Side-chain chemistry at a nanobody interface with a Bacteroidota nucleotidyltransferase domain

A surface that mixes charged helices, exposed strand backbone and hydrophobic patches poses a problem of chemical matching: a binder must cover the nonpolar groups while finding partners for the polar groups it takes out of water. The site examined here, on a nucleotidyltransferase domain-containing protein from Bacteroidota, was of this kind, and the binder was a nanobody. All structures and binding outcomes below came from computation, not experiment.

Target sequence: MNIVETVKKEINKISANNDVILFGSRARGDHKRESDWDFLILLGKDAISKKEKKEIRERLYEIELATDQVISSIIHTKSEWEKRAVTPIYQIIKEQGFRA

Starting nanobody sequence: EVQLLESGGGLVQPGGSLRLSCAASGRTFSDHTMGWFRQAPGKGREFVATIRAFGGATYYGDSVKGRFTISRDNSKNTAYLQMNSLRAEDTAVYYCAAQDPDSEGSSNPYLYPYWGQGTQVTVSS

Folding the sequences together gives this model.
């Protein structure tokens, strides 16, 4: 199972206008076998409801169970993410992120 | 703007147990994924454990699986690390850390913008 493709497919089912960006050691290529899969998930909408966030987290958890991997996620709207441009995590993802 | 304060560290014999506490300030503790990291002298920071806000799932570093248990009490704004079967190599400063509510991570320290000052755990006879 390709985790990156699977995550993108599941997010597409929730919101077609999205970006799924892998970051962290898996994106850099210096990961260990047990390393997390770190994703930034951006939705092209004005707000994300608690229900939508819960649904995304549930789908990611199902992928964890199917693959015996750990999936970490950051979930924002595209506009919310741009407001965080001064943060360290934004800079890290800008430098190393891989768009799915 | 979460402030974290660790307590419960100390000196313990090999095979012993300690329970660390992490008191959090802030209004939405239940929304924050919490973690523990440790740093031994001369080494890098090592992931120990995470407990997620959503669903309460727990994750552990390989060196502590089966011996350490992370938990949380949202009514007390406190995370805990129960450390059993302690070994000399567990000697370190233990740090509590927290993520923002938009994150649900595990071992990646960049997902944790909030850190406590640390509590020393020393395992020695």
């Amino acid at each position: 199972m390709n985790i990156v493709e699977t995550v993108k497919k599941e997010i597409n089912k929730i919101s077609a206008n999205n970006d799924v960006i892998l970051f962290g050691s898996r994106a850099r290529g210096d990961h260990k076998r047990e390393s997390d899969w770190d994703f930034l998930i951006l939705l092209g909408k004005d707000a994300i409801s608690k229900k939508e966030k819960k649904e995304i987290r549930e789908r990611l958890y199902e992928i964890e169970l199917a693959t015996d991997q750990v999936i970490s996620s950051i979930i924002h709207t595209k506009s919310e993410w741009e407001k965080r441009a001064v943060t360290p995590i934004y800079q890290i993802i800008k430098e190393q992120g891989f768009r799915a | 703007e979460v402030q974290l304060l660790e307590s419960g560290g100390g000196l313990v014999q090999p095979g012993g147990s300690l329970r660390l506490s992490c008191a959090a300030s802030g209004r939405t503790f239940s929304d924050h994924t919490m973690g523990w990291f440790r740093q031994a002298p001369g080494k890098g920071r090592e992931f120990v454990a995470t407990i997620r806000a959503f669903g309460g799932a727990t994750y552990y570093g390989d060196s502590v699986k089966g011996r350490f248990t992370i938990s949380r009490d949202n009514s007390k704004n406190t995370a805990y690390l129960q450390m059993n079967s302690l070994r000399a190599e567990d000697t370190a400063v233990y740090y509590c850390a927290a993520q923002d509510p938009d994150s649900e991570g595990s071992s990646n320290p960049y997902l944790y913008p909030y850190w406590g000052q640390g509590t020393q755990v020393t395992v020695s006879s």

Residues were numbered sequentially along each chain, not by an antibody convention. Each design made one change to the parent sequence, meaning the best design up to that point, and was compared with it. Changes were always in the nanobody, and the partners they touched were in the target.

The first design made the change Y59L in CDR2, where tyrosine hydrogen-bonded to the target's E64 and rested against V70. With Y59L, predicted binding weakened sharply. Leucine lost both contacts and only grazed D36, probably because it lacked the reach and the hydroxyl of tyrosine.

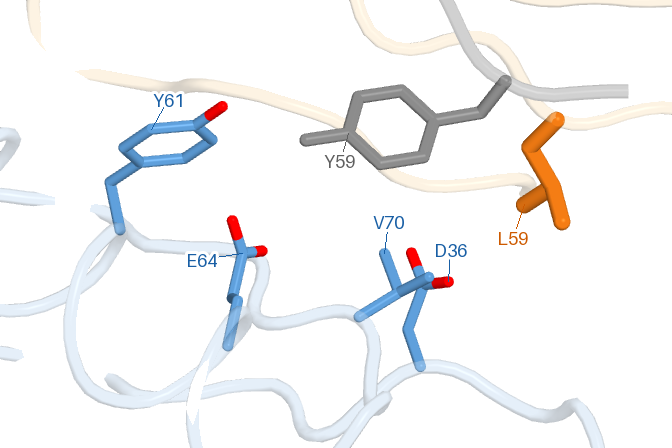
Y59L near target D36, Y61, E64 and V70, with the old side chain in gray, the new one in orange and target residues in blue. Only one of the repeated predictions is pictured each time, with dashes for its possible hydrogen bonds; the text goes by what most predictions agree on, which may be fewer bonds.

S107V replaced a CDR3 serine that hydrogen-bonded to the target's D36 through both backbone and side chain. The computed effect was a probable impairment. Valine merely lay against D36, suggesting that this carboxylate was better served by a hydroxyl than by a branched hydrocarbon.

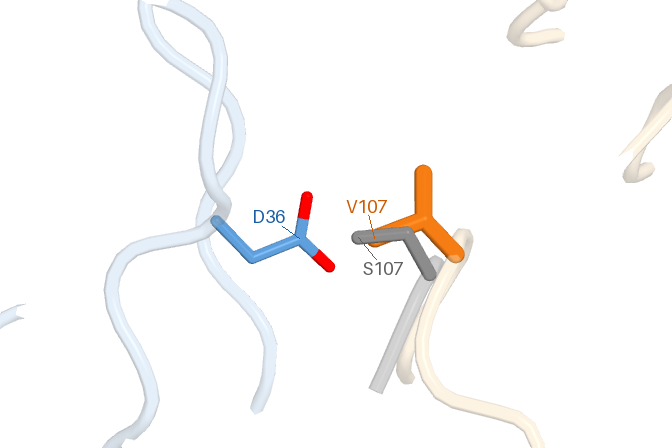
S107V beside target D36.

The neighboring S106 made a backbone hydrogen bond to the target's strand residue S72 and was changed to histidine. The modelled interaction with the S106H variant suffered badly. Histidine kept that bond, added hydrogen bonds to D36 and pressed against D36 and V70. The extra contacts did not explain the loss, although the ring may have crowded a narrow space.

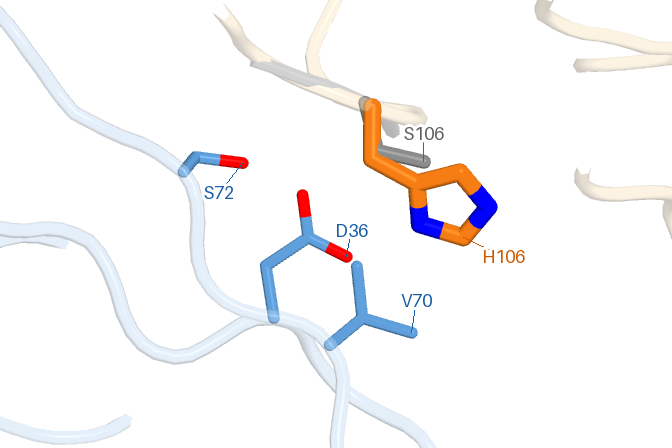
S106H with target D36, V70 and S72.

S106L put leucine in place of the same serine. With this change, binding was predicted to weaken greatly. The backbone bond to S72 survived and leucine met V70, but the nanobody's S107 lost its backbone bond to D36, and its N108 lost a hydrogen bond to D38. Added bulk seemed to displace the adjoining loop.

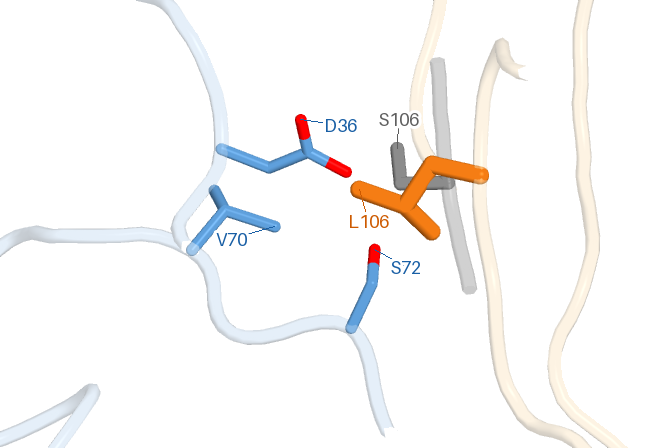
S106L with target D36, V70 and S72.

L111F changed a CDR3 leucine that sat against the target's F23 and I74. The prediction was a probable improvement, and this design became the parent sequence. Phenylalanine retained those partners and reached D38 and S72, while the nanobody's Y110 gained contact with F23 and I89 and a hydrogen bond to D38. The ring may have filled the patch better in this setting.

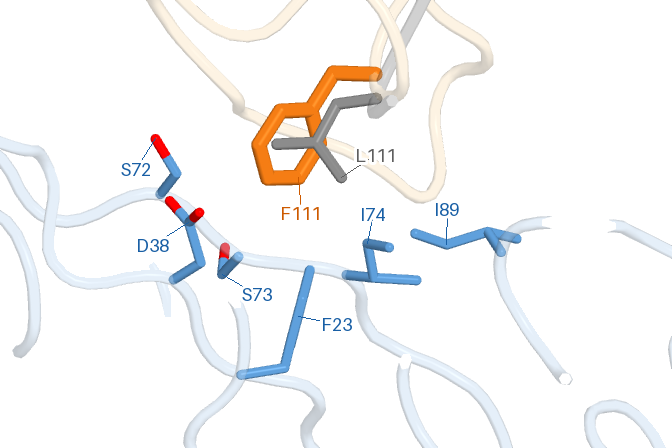
L111F among target F23, D38, S72, S73, I74 and I89.

Y110R then replaced that tyrosine, with its contacts to F23, I89 and D38. The predicted interaction with this variant suffered. Arginine touched only I92. Its positive charge may have been unwelcome here, although the contacts showed no specific repulsion.

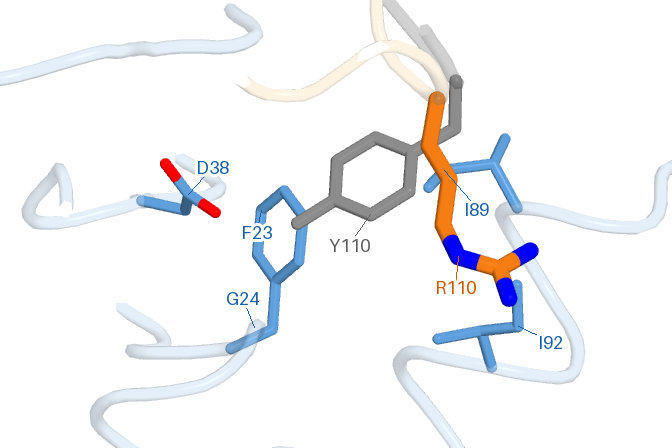
Y110R near target F23, D38, I89 and I92.

E104W changed a CDR3 glutamate that lay along the target's R57, formed a salt bridge with it and paired backbone to backbone with S73. With E104W, modelled binding weakened. Tryptophan kept the packing and backbone pairing but not the salt bridge, and the nanobody's D102 lost its backbone bond to R57. The large indole probably disturbed the fit around that arginine.

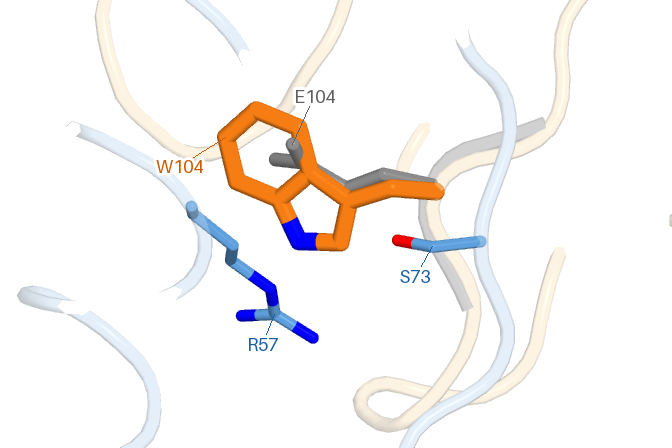
E104W with target R57 and S73.

S106P returned to the serine whose backbone bonded to S72. The computed result was a probable impairment, and a large one. Proline leaned on V70 and S72 without the hydrogen bond, and the nanobody's Y110 let go of F23 and D38. A rigid ring with no amide hydrogen likely suited this part of the loop poorly.

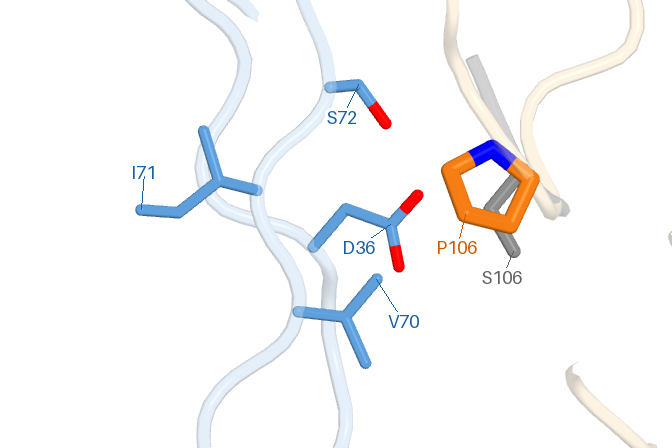
S106P with target D36, V70, I71 and S72.

S106F placed phenylalanine at the same position opposite S72. The interaction with this variant was predicted to suffer severely. The ring contacted D36 and V70 and the backbone bond persisted, but the nanobody's N108 again lost D38. A new salt bridge between the nanobody's D31 and the target's K50 did not offset what looked like crowding.

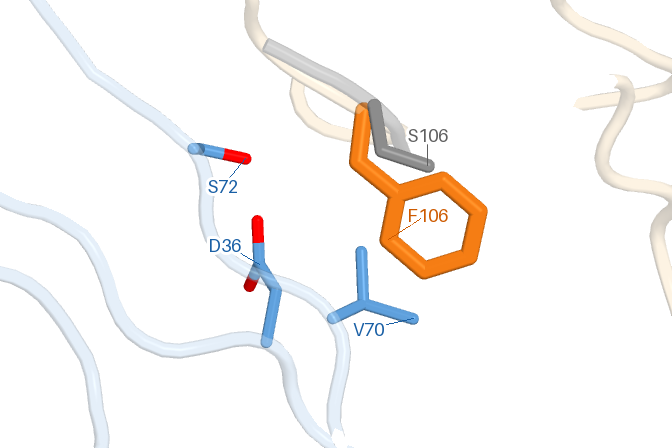
S106F with target D36, V70 and S72.

Y110M exchanged the tyrosine touching F23, I89 and D38 for methionine. With Y110M, predicted binding held steady, and the parent sequence was retained. Methionine covered F23, I89 and I92 without bonding to D38, so neither the aromatic ring nor its hydroxyl appeared essential.

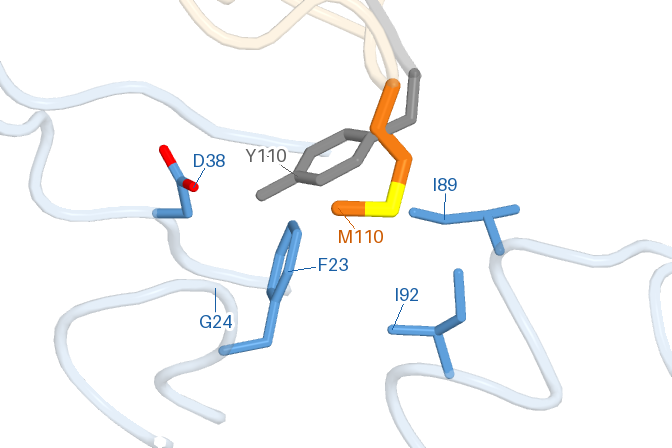
Y110M near target F23, D38, I89 and I92.

P101G changed a CDR3 proline whose backbone hydrogen-bonded to the target's R57. The modelled effect was a probable impairment. Glycine made only marginal contact with R57, perhaps because the loop had lost the restraint of the proline ring.

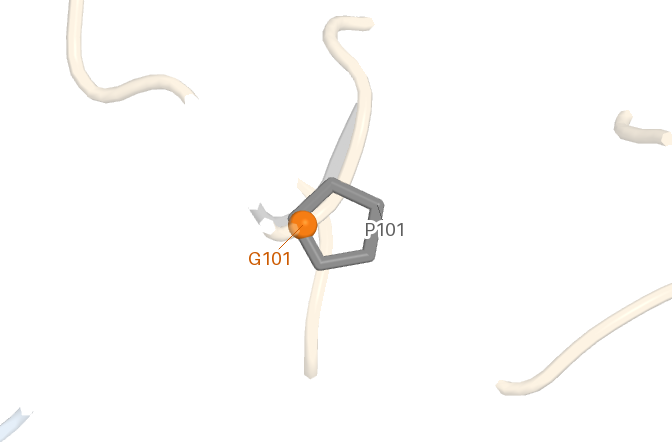
P101G, with no target residue close enough to be drawn.

E104Q removed the charge from the glutamate that paired with R57 and S73. The computed interaction was essentially unaffected, and the change was not kept. Glutamine preserved the packing on R57 and the backbone bond to S73, implying that the salt bridge contributed little.

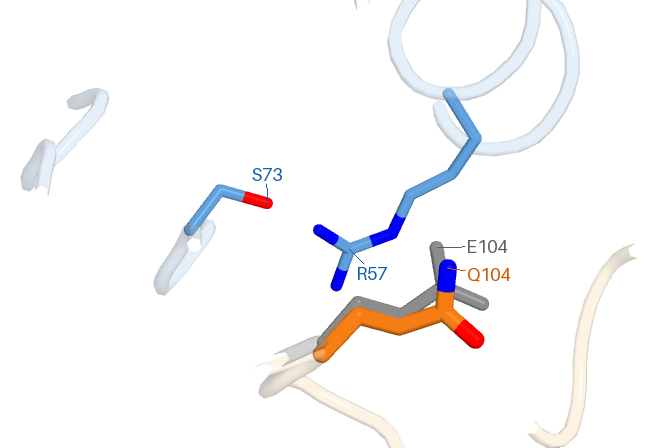
E104Q with target R57 and S73.

P101I substituted isoleucine for the proline bonded to R57. With P101I, binding was expected to weaken. The backbone bond remained, so the contacts did not explain the decline. Together with the glycine result, it suggested that proline mattered for loop shape.

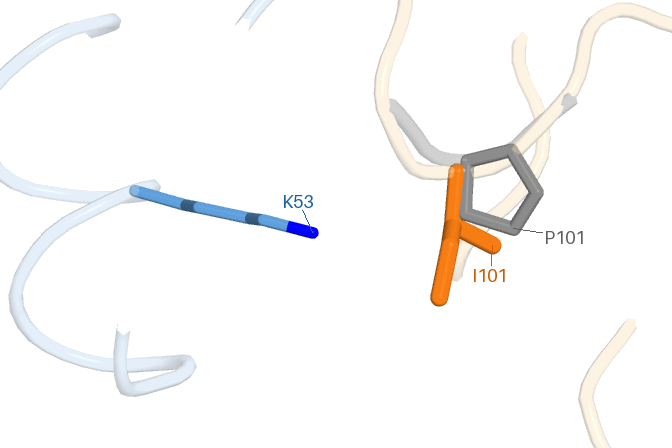
P101I near target K53.

Y110D introduced aspartate in place of the tyrosine that met F23, I89 and D38. This was a probable improvement in the prediction, and it became the parent sequence. Aspartate touched only I92. Elsewhere, the nanobody's R52 gained a hydrogen bond to S72, its S107 bonded to D36 and its F111 reached S73. Arginine at position 110 had produced much the same contacts with the opposite outcome, so charge or smaller size may have made the difference.

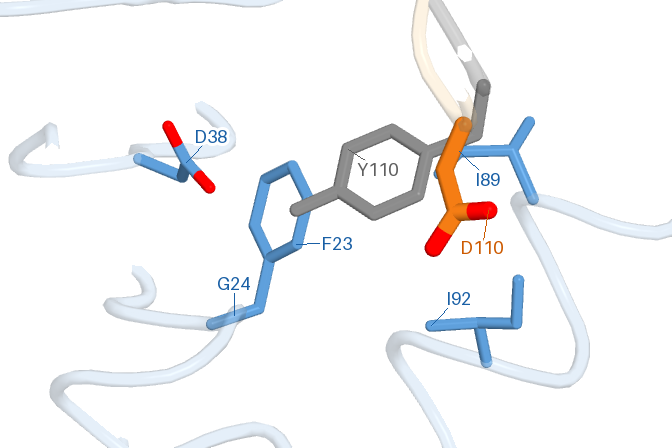
Y110D near target F23, D38, I89 and I92.

E104S shortened the glutamate, which in this parent sequence lay against R57 and paired with the S73 backbone but formed no salt bridge. The predicted interaction was largely unaffected, and glutamate stayed. Serine maintained both contacts, consistent with a position that worked mainly through its backbone.

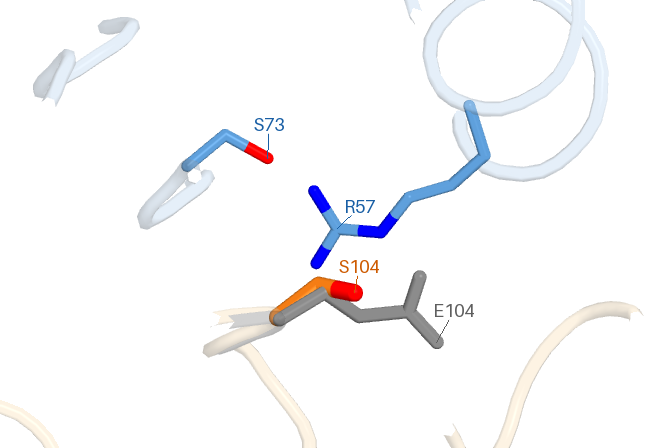
E104S with target R57 and S73.

F111L restored leucine where phenylalanine touched F23, D38, S72, S73 and I74. With F111L, modelled binding held steady, and phenylalanine was retained. Leucine contacted just F23 and I74, and the nanobody's R52 lost its bond to S72, while its S106 and N108 gained contacts with D36 and D38, respectively. The ring's earlier advantage apparently depended on its surroundings, which now included D110.

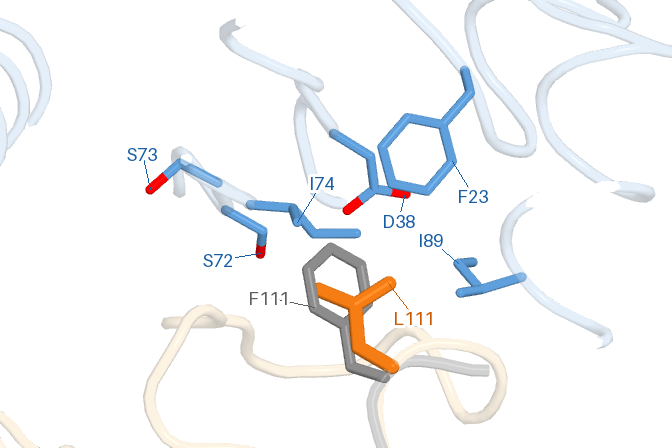
F111L among target F23, D38, S72, S73, I74 and I89.

G55R added a side chain at a CDR2 glycine that had no persistent contact with the target. The computed outcome was a probable improvement, and the change entered the parent sequence. Arginine formed a salt bridge with E58 and lay against Y61, which the nanobody's F54 now also touched. A long cationic side chain plausibly suited a helix offering both a carboxylate and an aromatic ring.

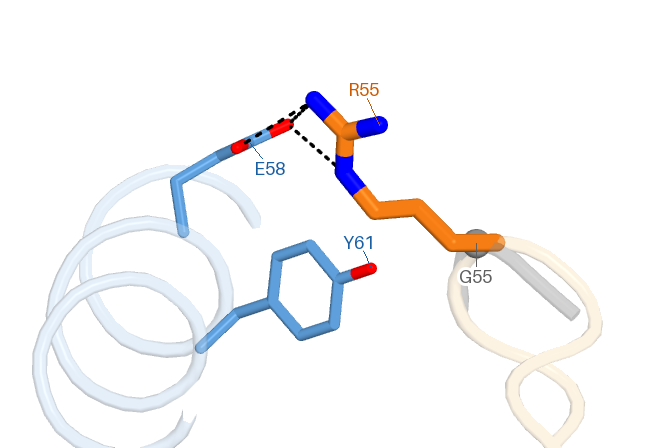
G55R with target E58 and Y61.

S106H was then tested in this parent sequence, where the serine backbone still bonded to S72. The predicted interaction again suffered heavily. Histidine kept that bond and contacted V70, but the nanobody's R52 lost its own bond to S72, in keeping with a shortage of room.

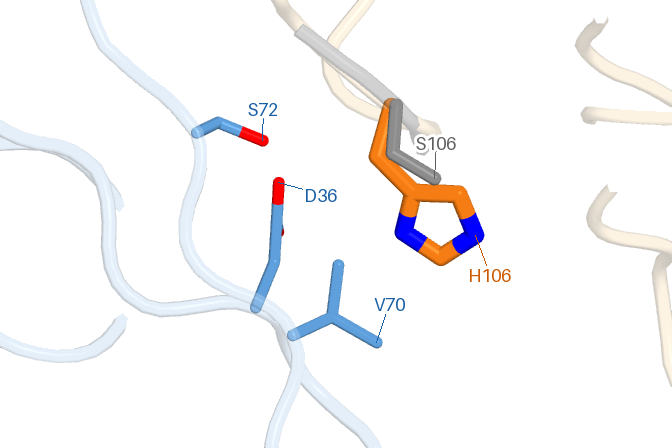
S106H in the updated parent sequence, with target D36, V70 and S72.

R52E reversed the charge of a CDR2 arginine that formed a salt bridge with the target's E64 and hydrogen-bonded to S72 and the I71 backbone. With R52E, predicted binding weakened drastically. Glutamate found no lasting partner, and the nanobody's F54 and R55 lost Y61 and E58, respectively. Repulsion from E64 and the loss of hydrogen-bond donors probably unseated CDR2.

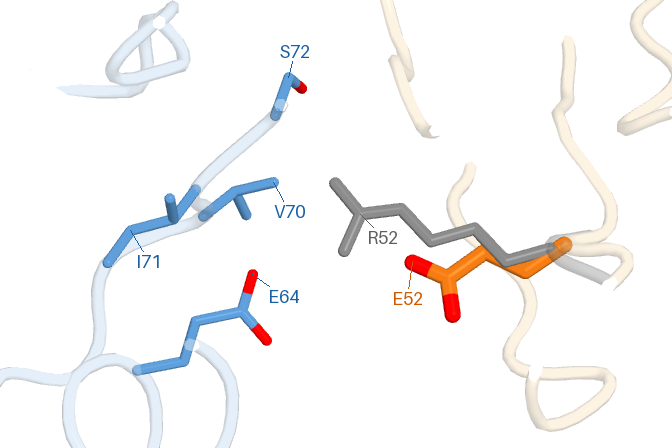
R52E near target E64, V70, I71 and S72.

The best design overall carried G55R, Y110D and L111F. It was predicted to bind far better than the starting nanobody, and its interface was modelled with confidence.

Final nanobody sequence: EVQLLESGGGLVQPGGSLRLSCAASGRTFSDHTMGWFRQAPGKGREFVATIRAFRGATYYGDSVKGRFTISRDNSKNTAYLQMNSLRAEDTAVYYCAAQDPDSEGSSNPDFYPYWGQGTQVTVSS

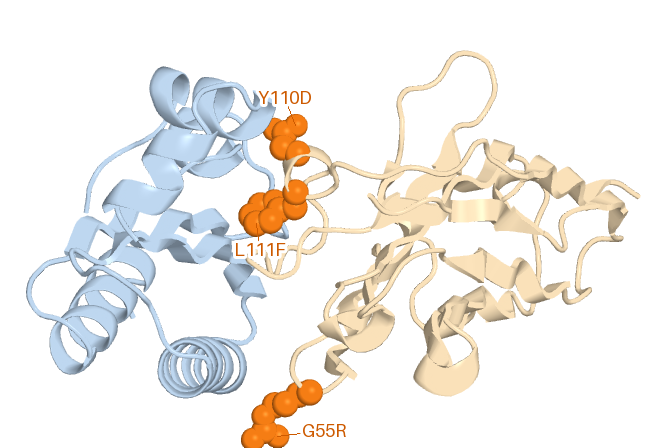
The final complex, with the target in pale blue, the nanobody in pale orange and the side chains that differ from the start as orange spheres.

Taken together, the predictions favored a CDR2 with arginines at 52 and 55, facing the target's E64 and E58, and tyrosine at 59, spanning E64 and V70. In CDR3 they favored proline at 101, a small serine at 106 opposite the target's S72, and a hydroxyl at 107 for D36. Position 111 suited a hydrophobic side chain against F23 and I74, with phenylalanine at least as good as leucine. Aspartate was the best residue tried at 110, while 104 accepted glutamate, glutamine or serine. The nanobody's F54, D102 and N108 also contributed contacts but were never varied. The predictions argued most strongly against a larger or rigid residue at 106, a negative charge at 52 and leucine at 59, and also against replacing P101 or placing tryptophan at 104, valine at 107 or arginine at 110.